# Designing a nanobody against UPF0235 protein HOV80_27525

The target is UPF0235 protein HOV80_27525, from Myxococcota.

Target sequence: MTPAAELRVSPHGGGARFEVFAKPRASKSAIGGVREGALVVSLAAPPVDGAANEELVRLLSARLGVKRSAISIASGAHGRTKIVDVADLSPDVVLERLTASA

Starting nanobody, numbered sequentially along the chain: EVQLVESGGGLVQPGGSLRLSCAASDYSFSFYTMGWYRQAPGKGREFVAAISSDGSTNYADSVKGRFTISRDNSKNTVYLQMNSLRAEDTAVYYCAAKFGHFGGFDYWGQGTQVTVSS

Co-folded model of the target and the binder:
């Protein structure tokens, strides 16, 4: 058994920061597993800038139980690899909510 | 928010060695991938080496076998051991950092001069 990859969530500005690896053109949007410390996310959106980013924010907002305005894409808005900031939510809570199987 | 300060540059003879250090100011250092880039006069910035948060390393072909990148998370410091230096290694060396594993480097130091006098 290889060591399982674990999502890395850093403290940032009173909230949390983590890396997302996005897979556009999926049949359904879903928060998947973890790869190299990054959250793997499938997005039911075309691989164009605004659409994929809006779908990512929607999915994370629902999963984390926060308003969309609490989520920002700090880096990588035009690529598949994105850095996401979540305001006013601790790294431990973010980790738990993003990786819980419920 | 990450501040990077390089040190250890200087003048060295061909075949000599130098060790560069880069101190980071962020408590979250262990979450970052660290790297070294260099820029010779009149040339673009080129990749030298990187070390991921898990310790995995990657090198430019031109420095493999001569340069070793390492990190000490307890000191928030990344190192570049440069052996068998050549005139073409003369450049300003920049420390760089990015959060996580993927993507491009977002944070850069001021640079330290390395001069290899033939």
């Amino acid at each position: 058994m290889t060591p399982a990859a674990e999502l890395r969530v850093s403290p940032h500005g009173g909230g949390a920061r983590f890396e997302v690896f996005a897979k556009p053109r999926a049949s359904k949007s879903a928060i998947g597993g973890v790869r190299e410390g990054a959250l793997v996310v499938s997005l039911a959106a075309p691989p164009v800038d605004g659409a994929a980013n809006e779908e990512l924010v929607r999915l994370l907002s629902a999963r984390l139980g926060v308003k969309r305005s609490a989520i920002s894409i700090a880096s990588g808005a035009h690529g598949r690899t994105k850095i996401v900031d979540v305001a006013d939510l601790s790294p431990d809570v973010v980790l738990e909510r993003l990786t819980a199987s419920a | 928010e990450v501040q990077l300060v390089e040190s250890g540059g200087g003048l060295v003879q061909p075949g000599g060695s130098l060790r560069l250090s880069c101190a980071a100011s962020d408590y979250s250092f262990s979450f970052y991938t660290m790297g070294w880039y260099r820029q010779a006069p009149g040339k673009g910035r080129e990749f030298v080496a990187a070390i991921s948060s898990d310790g995995s390393t990657n090198y430019a072909d031109s420095v493999k076998g001569r340069f070793t990148i390492s990190r000490d998370n307890s000191k928030n410091t990344v190192y570049l051991q440069m052996n068998s230096l050549r005139a073409e290694d003369t450049a300003v060396y920049y420390c760089a950092a990015k959060f996580g594993h993927f993507g491009g480097f977002d944070y850069w130091g001021q640079g330290t001069q390395v001069t290899v006098s033939s």

All structures and binding effects here are computed predictions, and none is an experimental finding.

## Candidate 1: F31W and H101R

F31W and H101R on the binder: predicted binding down against the starting template. The mutations enlarge an aromatic ring in CDR1 and put a positive charge in CDR3. Neither design has a reliable placement on the target, so contacts cannot explain the drop. The starting sequence remains the template.

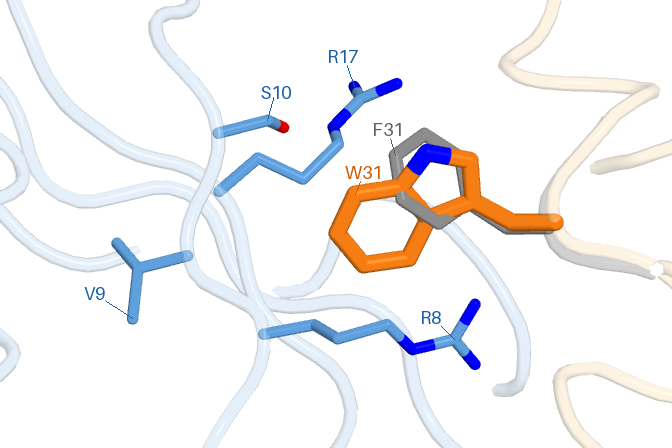
F31W near target Arg8, Val9, Ser10 and Arg17, with the designs superimposed, the old side chain gray, the new one orange and target residues blue. Throughout, dashed lines are the polar contacts of just the one model drawn; a bond that most other predictions lack is treated as absent in the text.

## Candidate 2: F31W and G104S

The F31W/G104S variant, set against the template, is predicted to be a weaker binder. The larger CDR1 ring is now paired with a serine in place of a flexible CDR3 glycine. Again there is no trustworthy complex to interpret, and both mutations are dropped.

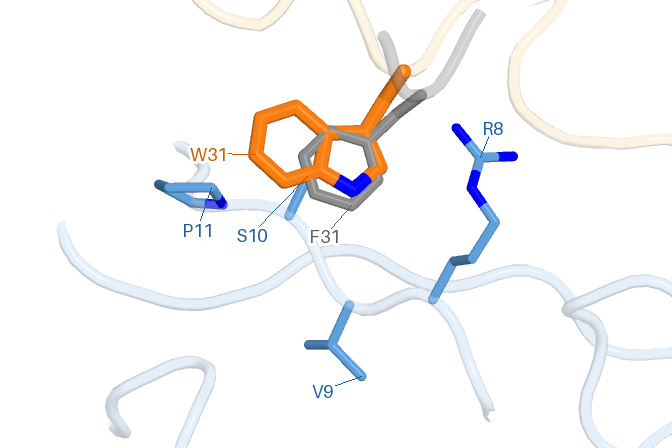
F31W beside target Arg8, Val9, Ser10 and Pro11.

## Candidate 3: S28T, F31W and G100M

Consider S28T, F31W and G100M, which together greatly improve predicted binding. The nanobody now has a well-defined position. In CDR1, Thr28 hydrogen-bonds to target Ser10, and Trp31 lies against Arg8 and Val9 in the same target loop. In CDR3, Met100 reaches target Arg8, Glu19 and Gly37.

Tryptophan's broad ring and methionine's flexible chain both suit the carbon-rich stems of long charged residues, which may explain the gain. No mutation can take sole credit, and F31W has already appeared without benefit in other company. This candidate becomes the template.

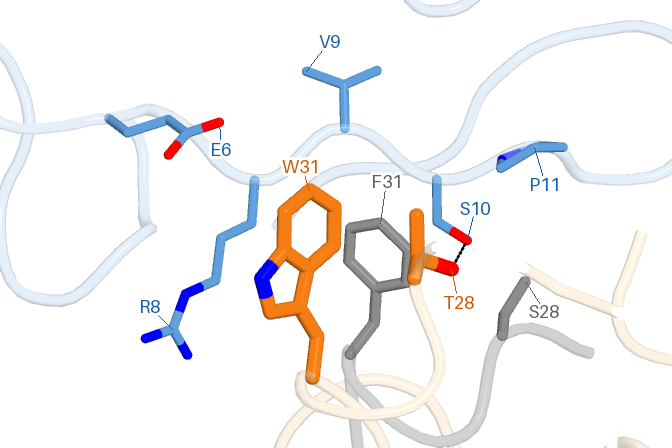
F31W and S28T with target Glu6, Arg8, Val9, Ser10 and Pro11.

## Candidate 4: H101R and F102I

The H101R/F102I variant's predicted engagement with the target fades sharply. In the template's CDR3, His101 makes no lasting contact, while Phe102 rests on target Ser75, Gly76, Thr81 and Ile83, a mostly strand-based patch. The variant has no dependable binding position. Exchanging the ring for a smaller, branched side chain may disturb that fit, but the arginine could also be responsible. Neither mutation is kept.

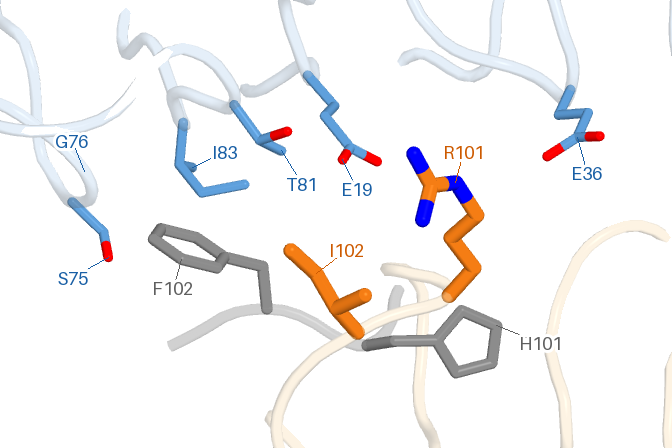
F102I and H101R with target Glu19, Glu36, Ser75, Gly76, Thr81 and Ile83.

## Candidate 5: Y27P

With Y27P, the predicted affinity of the binder for the target falls. The template's Tyr27, in CDR1, sits against target Pro11, a favorable pairing of an aromatic face with a proline ring. Pro27 has no persistent contact, and the binder's Asp26 meets Pro11 instead. Aspartate is probably a poor substitute there, and proline may also constrain the CDR1 backbone. Tyr27 stays.

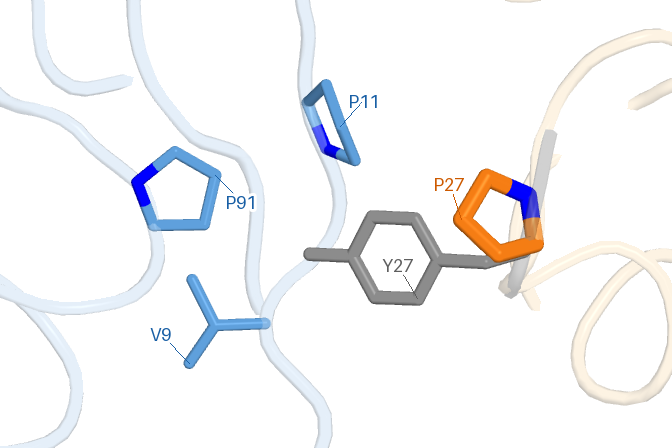
Y27P with target Val9, Pro11 and Pro91.

## Candidate 6: W31R and F102Y

Adding W31R and F102Y to the binder should make binding much weaker, by the model's prediction. Arginine replaces the ring that covers target Arg8 and Val9, bringing a positive charge toward another. Tyrosine adds a hydroxyl to the ring lying by target Thr81 and Ile83. Either could be costly, but the model cannot place the variant well enough to tell. The template is unchanged.

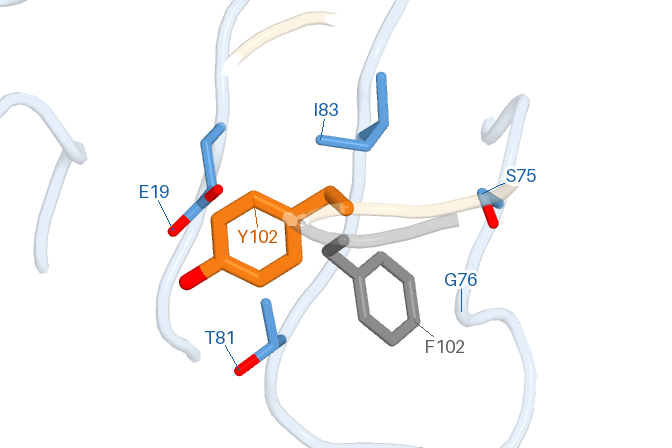
F102Y with target Glu19, Ser75, Gly76, Thr81 and Ile83, the designs superimposed.

## Candidate 7: M100F and F102Y

M100F and F102Y on the binder: predicted binding far down against the template. Met100 can bend to fit among target Arg8, Glu19 and Gly37, whereas a rigid phenyl ring may not. The complex loses its defined arrangement. F102Y is shared with the previous candidate, which makes it a suspect without isolating its effect. Both mutations are discarded.

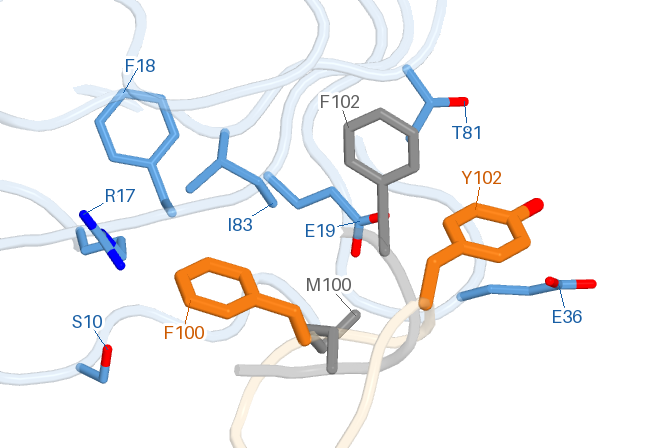
F102Y and M100F with target residues including Arg17, Glu19, Thr81 and Ile83.

## Candidate 8: H101R and G104S

The H101R/G104S variant, set against the template, is predicted to be a stronger binder. The contacts do little to explain this. Arg101, like the histidine before it, holds no steady partner. Ser104 only grazes target Ser75, which Gly104 did not reach, and the binder's Phe102 actually loses its contact with target Ile83.

Serine allows fewer backbone conformations than glycine, so it may help shape CDR3. Each mutation appeared earlier in a candidate that fared worse, a sign that the surrounding sequence matters. This candidate becomes the template.

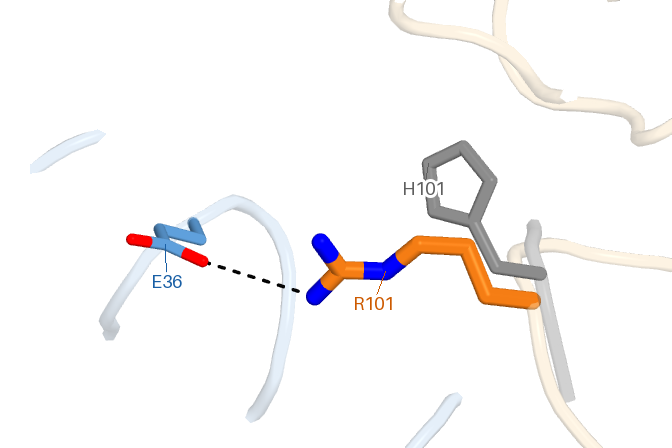
H101R with target Glu36.

## Candidate 9: F99I, G103N and Y107S

Consider F99I, G103N and Y107S, which together severely worsen predicted binding. All lie in CDR3. In the template, Phe99 spans target Arg8 and Ser10 in the loop and Arg17 and Phe18 in a strand. Tyr107 both leans on and hydrogen-bonds to target His12, and Gly103 just brushes target Ser75.

The variant has no credible placement. Removing the aromatic rings plausibly costs much of the contact surface, though the asparagine may contribute. None of these mutations is carried forward.

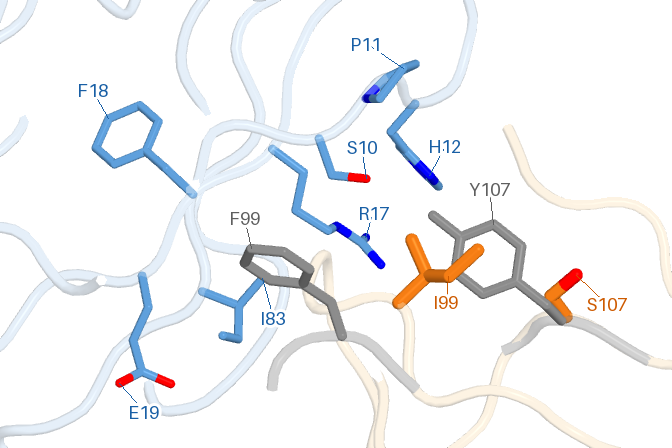
F99I and Y107S with target residues including Ser10, His12, Arg17 and Phe18, the designs superimposed.

## Candidate 10: G103H

The G103H variant's predicted engagement with the target fades sharply. Gly103 makes only a glancing contact with target Ser75, yet this one mutation leaves the binder without a settled position. There may be no room for a ring, or CDR3 may need a backbone turn that glycine adopts easily. A residue can matter even when it hardly touches the target, and Gly103 stays.

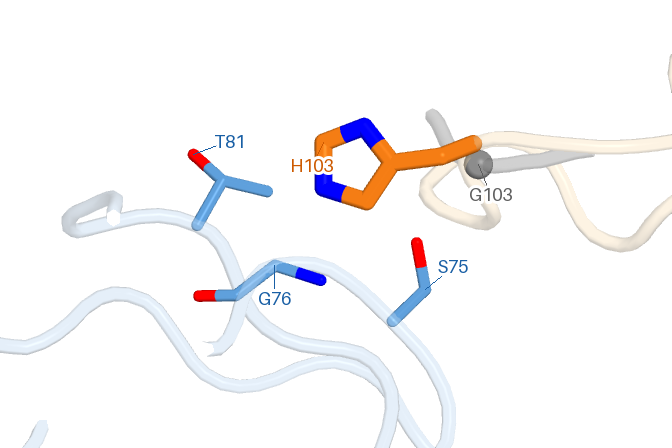
G103H with target Ser75, Gly76 and Thr81, the designs superimposed.

## Candidate 11: R101Y, F102I and Y107H

With R101Y, F102I and Y107H, the predicted affinity falls steeply. In this template, Arg101 has no regular partner and Phe102 rests on target Thr81. Tyr107 supplies packing and a hydrogen bond at target His12, which a shorter histidine might not reproduce. No reliable complex emerges, so the loss cannot be assigned to one position. The template stands.

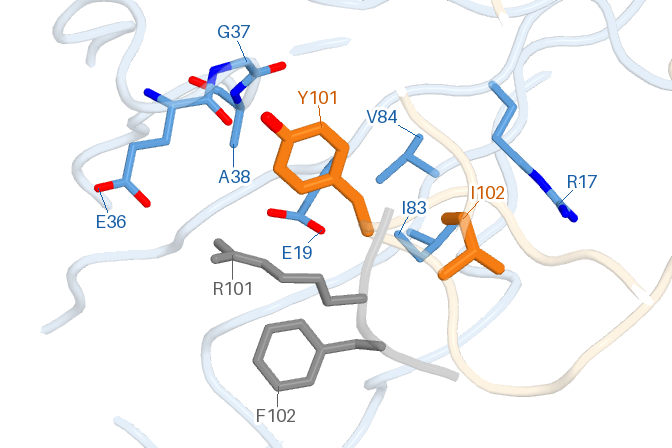
F102I and R101Y with target residues including Glu19, Glu36, Gly37 and Ile83, the designs superimposed.

## Candidate 12: D26T, F99N and R101Y

Adding D26T, F99N and R101Y to the binder is expected to make binding much weaker. Asp26 only skims target Pro11, and Arg101 has no stable contact. The likeliest cause of the loss is therefore F99N, which puts a small polar amide in place of the ring joining the target's loop to Arg17 and Phe18. This remains an inference, since the variant cannot be placed with any certainty. The mutations are dropped.

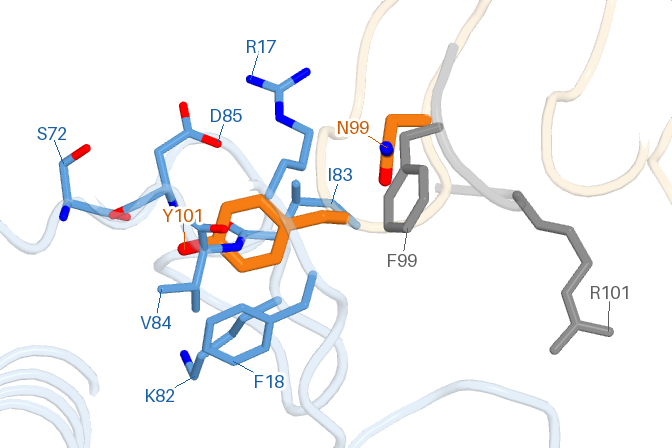
F99N and R101Y with target residues including Arg17, Phe18, Lys82 and Ile83, the designs superimposed.

## Candidate 13: F99Y and G103H

F99Y and G103H on the binder: predicted binding far down against the template. The binder again lacks a clear position. Tyrosine keeps the ring that meets target Arg8, Ser10, Arg17 and Phe18 and adds a hydroxyl. Because G103H, next to target Ser75, causes a large loss alone, this result says little about tyrosine at position 99. Neither mutation is retained.

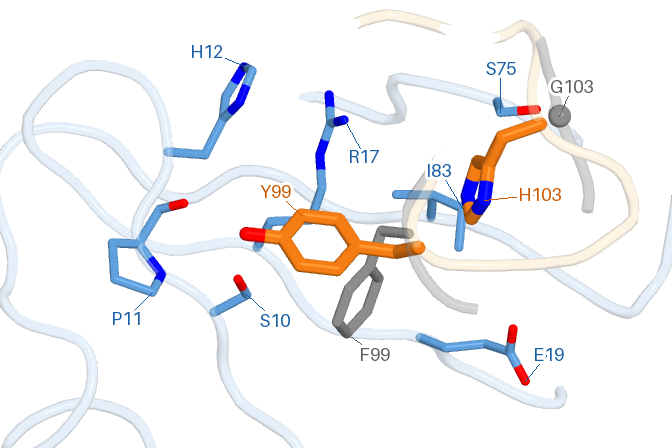
F99Y and G103H with target residues including Ser10, Arg17, Ser75 and Ile83, the designs superimposed.

## Candidate 14: W31F, K98R and F102Y

The W31F/K98R/F102Y variant, set against the template, is predicted to be a far weaker binder. Trp31 now covers target Arg8, Val9 and Ser10, and the original phenylalanine offers less surface. Lys98 in CDR3 has no enduring target contact, while F102Y again adds a hydroxyl to the ring by target Thr81. Each swap looks conservative, yet together they leave the complex undefined. The template is kept.

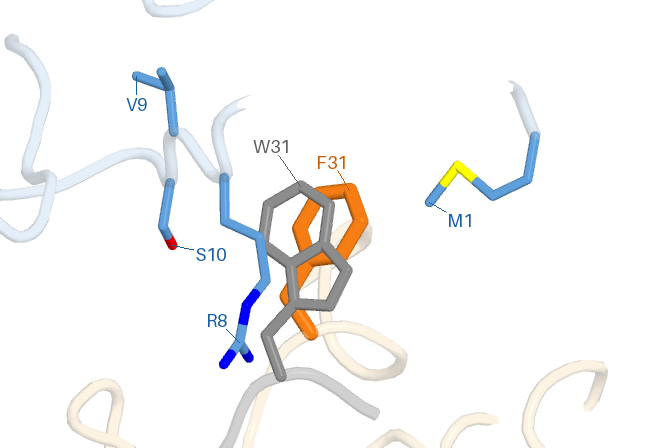
W31F with target Met1, Arg8, Val9 and Ser10.

## Candidate 15: S53I, D106E and Y107W

Consider S53I, D106E and Y107W, which together greatly worsen predicted binding. Ser53 in CDR2 has no consistent target contact, but the template's Asp106 forms a salt bridge with target Arg17. Glutamate keeps the charge while lengthening its reach, and tryptophan changes both the shape and the hydrogen-bonding group that Tyr107 offers target His12. These interactions may need precise geometry, although the poorly placed variant cannot confirm it. None of the mutations is kept.

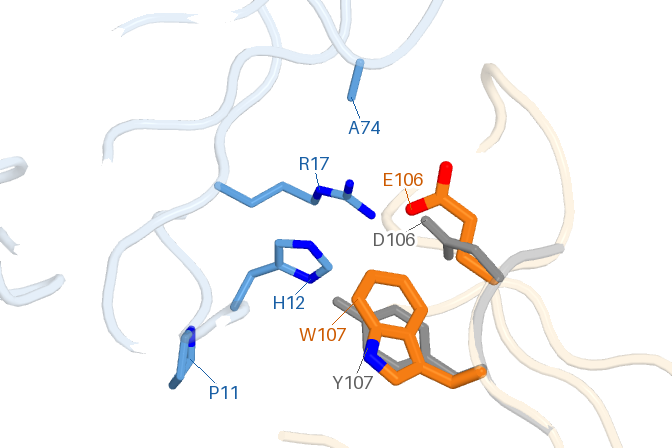
Y107W and D106E with target Pro11, His12, Arg17 and Ala74, the designs superimposed.

## Candidate 16: F102I

The F102I variant's predicted engagement with the target intensifies. Where the template's Phe102 rests on target Thr81 alone, Ile102 fits against Ser75, Thr81, Lys82 and Ile83. A compact, branched hydrophobic side chain seems to suit these strands when CDR3 is in this form. This candidate becomes the template.

Context is essential here. Candidate 4 also carries Arg101 and Ile102 and differs only in having glycine at 104, yet it fares far worse. Ser104 thus appears to enable this fit, perhaps by shaping the loop.

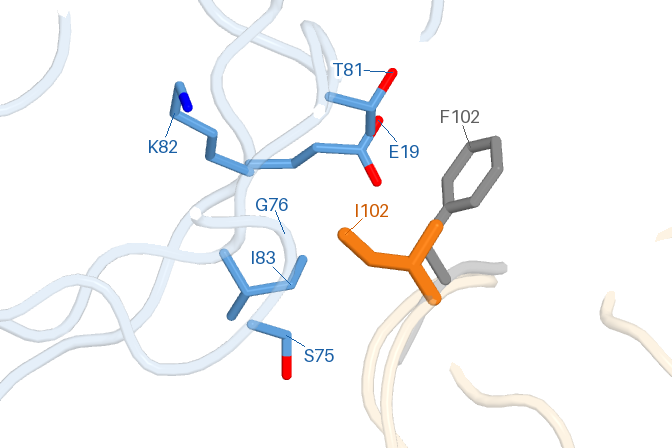
F102I with target Glu19, Ser75, Gly76, Thr81, Lys82 and Ile83.

## Candidate 17: Y32W

With Y32W, the predicted affinity of the binder for the target falls steeply. Tyr32 in CDR1 lies against target Ser10 and hydrogen-bonds to it. Tryptophan is bulkier and lacks the hydroxyl, so it may crowd the site or break that bond. The variant has no reliable placement, and Tyr32 stays.

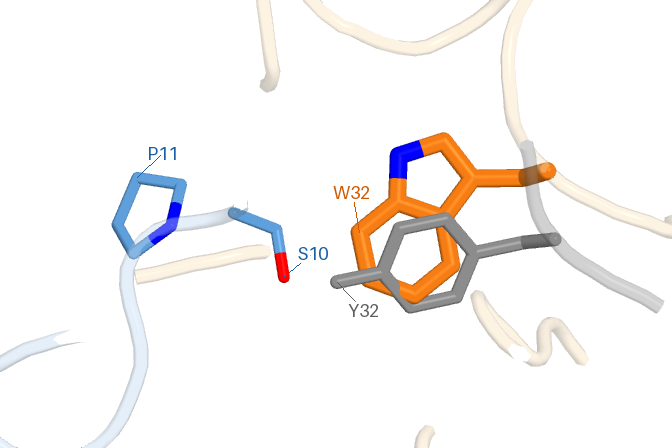
Y32W with target Ser10 and Pro11.

## What this target wants from a binder

The best design is candidate 16, which carries S28T, F31W, G100M, H101R, F102I and G104S and is predicted to bind far better than the start, with a well-defined interface.

Final sequence: EVQLVESGGGLVQPGGSLRLSCAASDYTFSWYTMGWYRQAPGKGREFVAAISSDGSTNYADSVKGRFTISRDNSKNTVYLQMNSLRAEDTAVYYCAAKFMRIGSFDYWGQGTQVTVSS

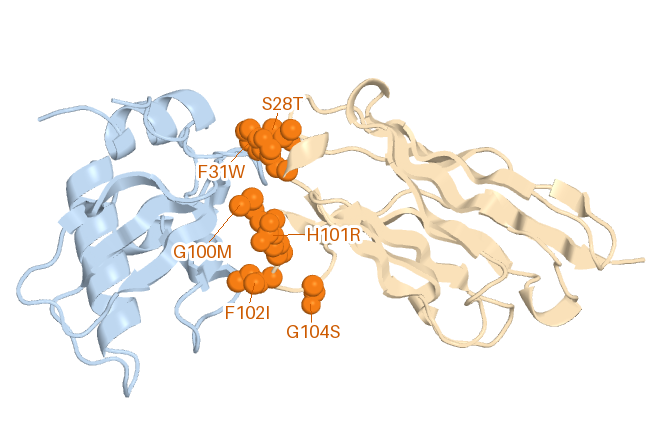
The final complex, with the target pale blue, the binder pale orange and side chains that differ from the start as orange spheres.

Along the target loop from Arg8 to Gly13, the predictions favor mainly aromatic side chains, supported by hydrogen bonds. The binder's Trp31 covers Arg8, Val9 and Ser10, Thr28 and Tyr32 meet Ser10, and Tyr107 engages His12. Framework Glu1 also touches His12 and hydrogen-bonds to the backbone of Gly13.

Toward the strands, they favor hydrophobic CDR3 residues of particular shapes. Phe99 links target Arg8 and Ser10 with Arg17, Phe18 and Ile83. Flexible Met100 fits among Arg8, Glu19 and Gly37, and branched Ile102 lies on Ser75 and Thr81 through Ile83. The binder's Asp106 adds a salt bridge to target Arg17. Gly103 and Ser104 seem to matter for loop shape, with Ser104 needed alongside Arg101 and Ile102.

The clearest mutations to avoid are Y27P, Y32W and G103H, each predicted to weaken binding by itself. The predictions also discourage tyrosine at 102 and replacing the template's Trp31, Phe99, Met100, Asp106 or Tyr107, though that evidence comes only from combined mutations.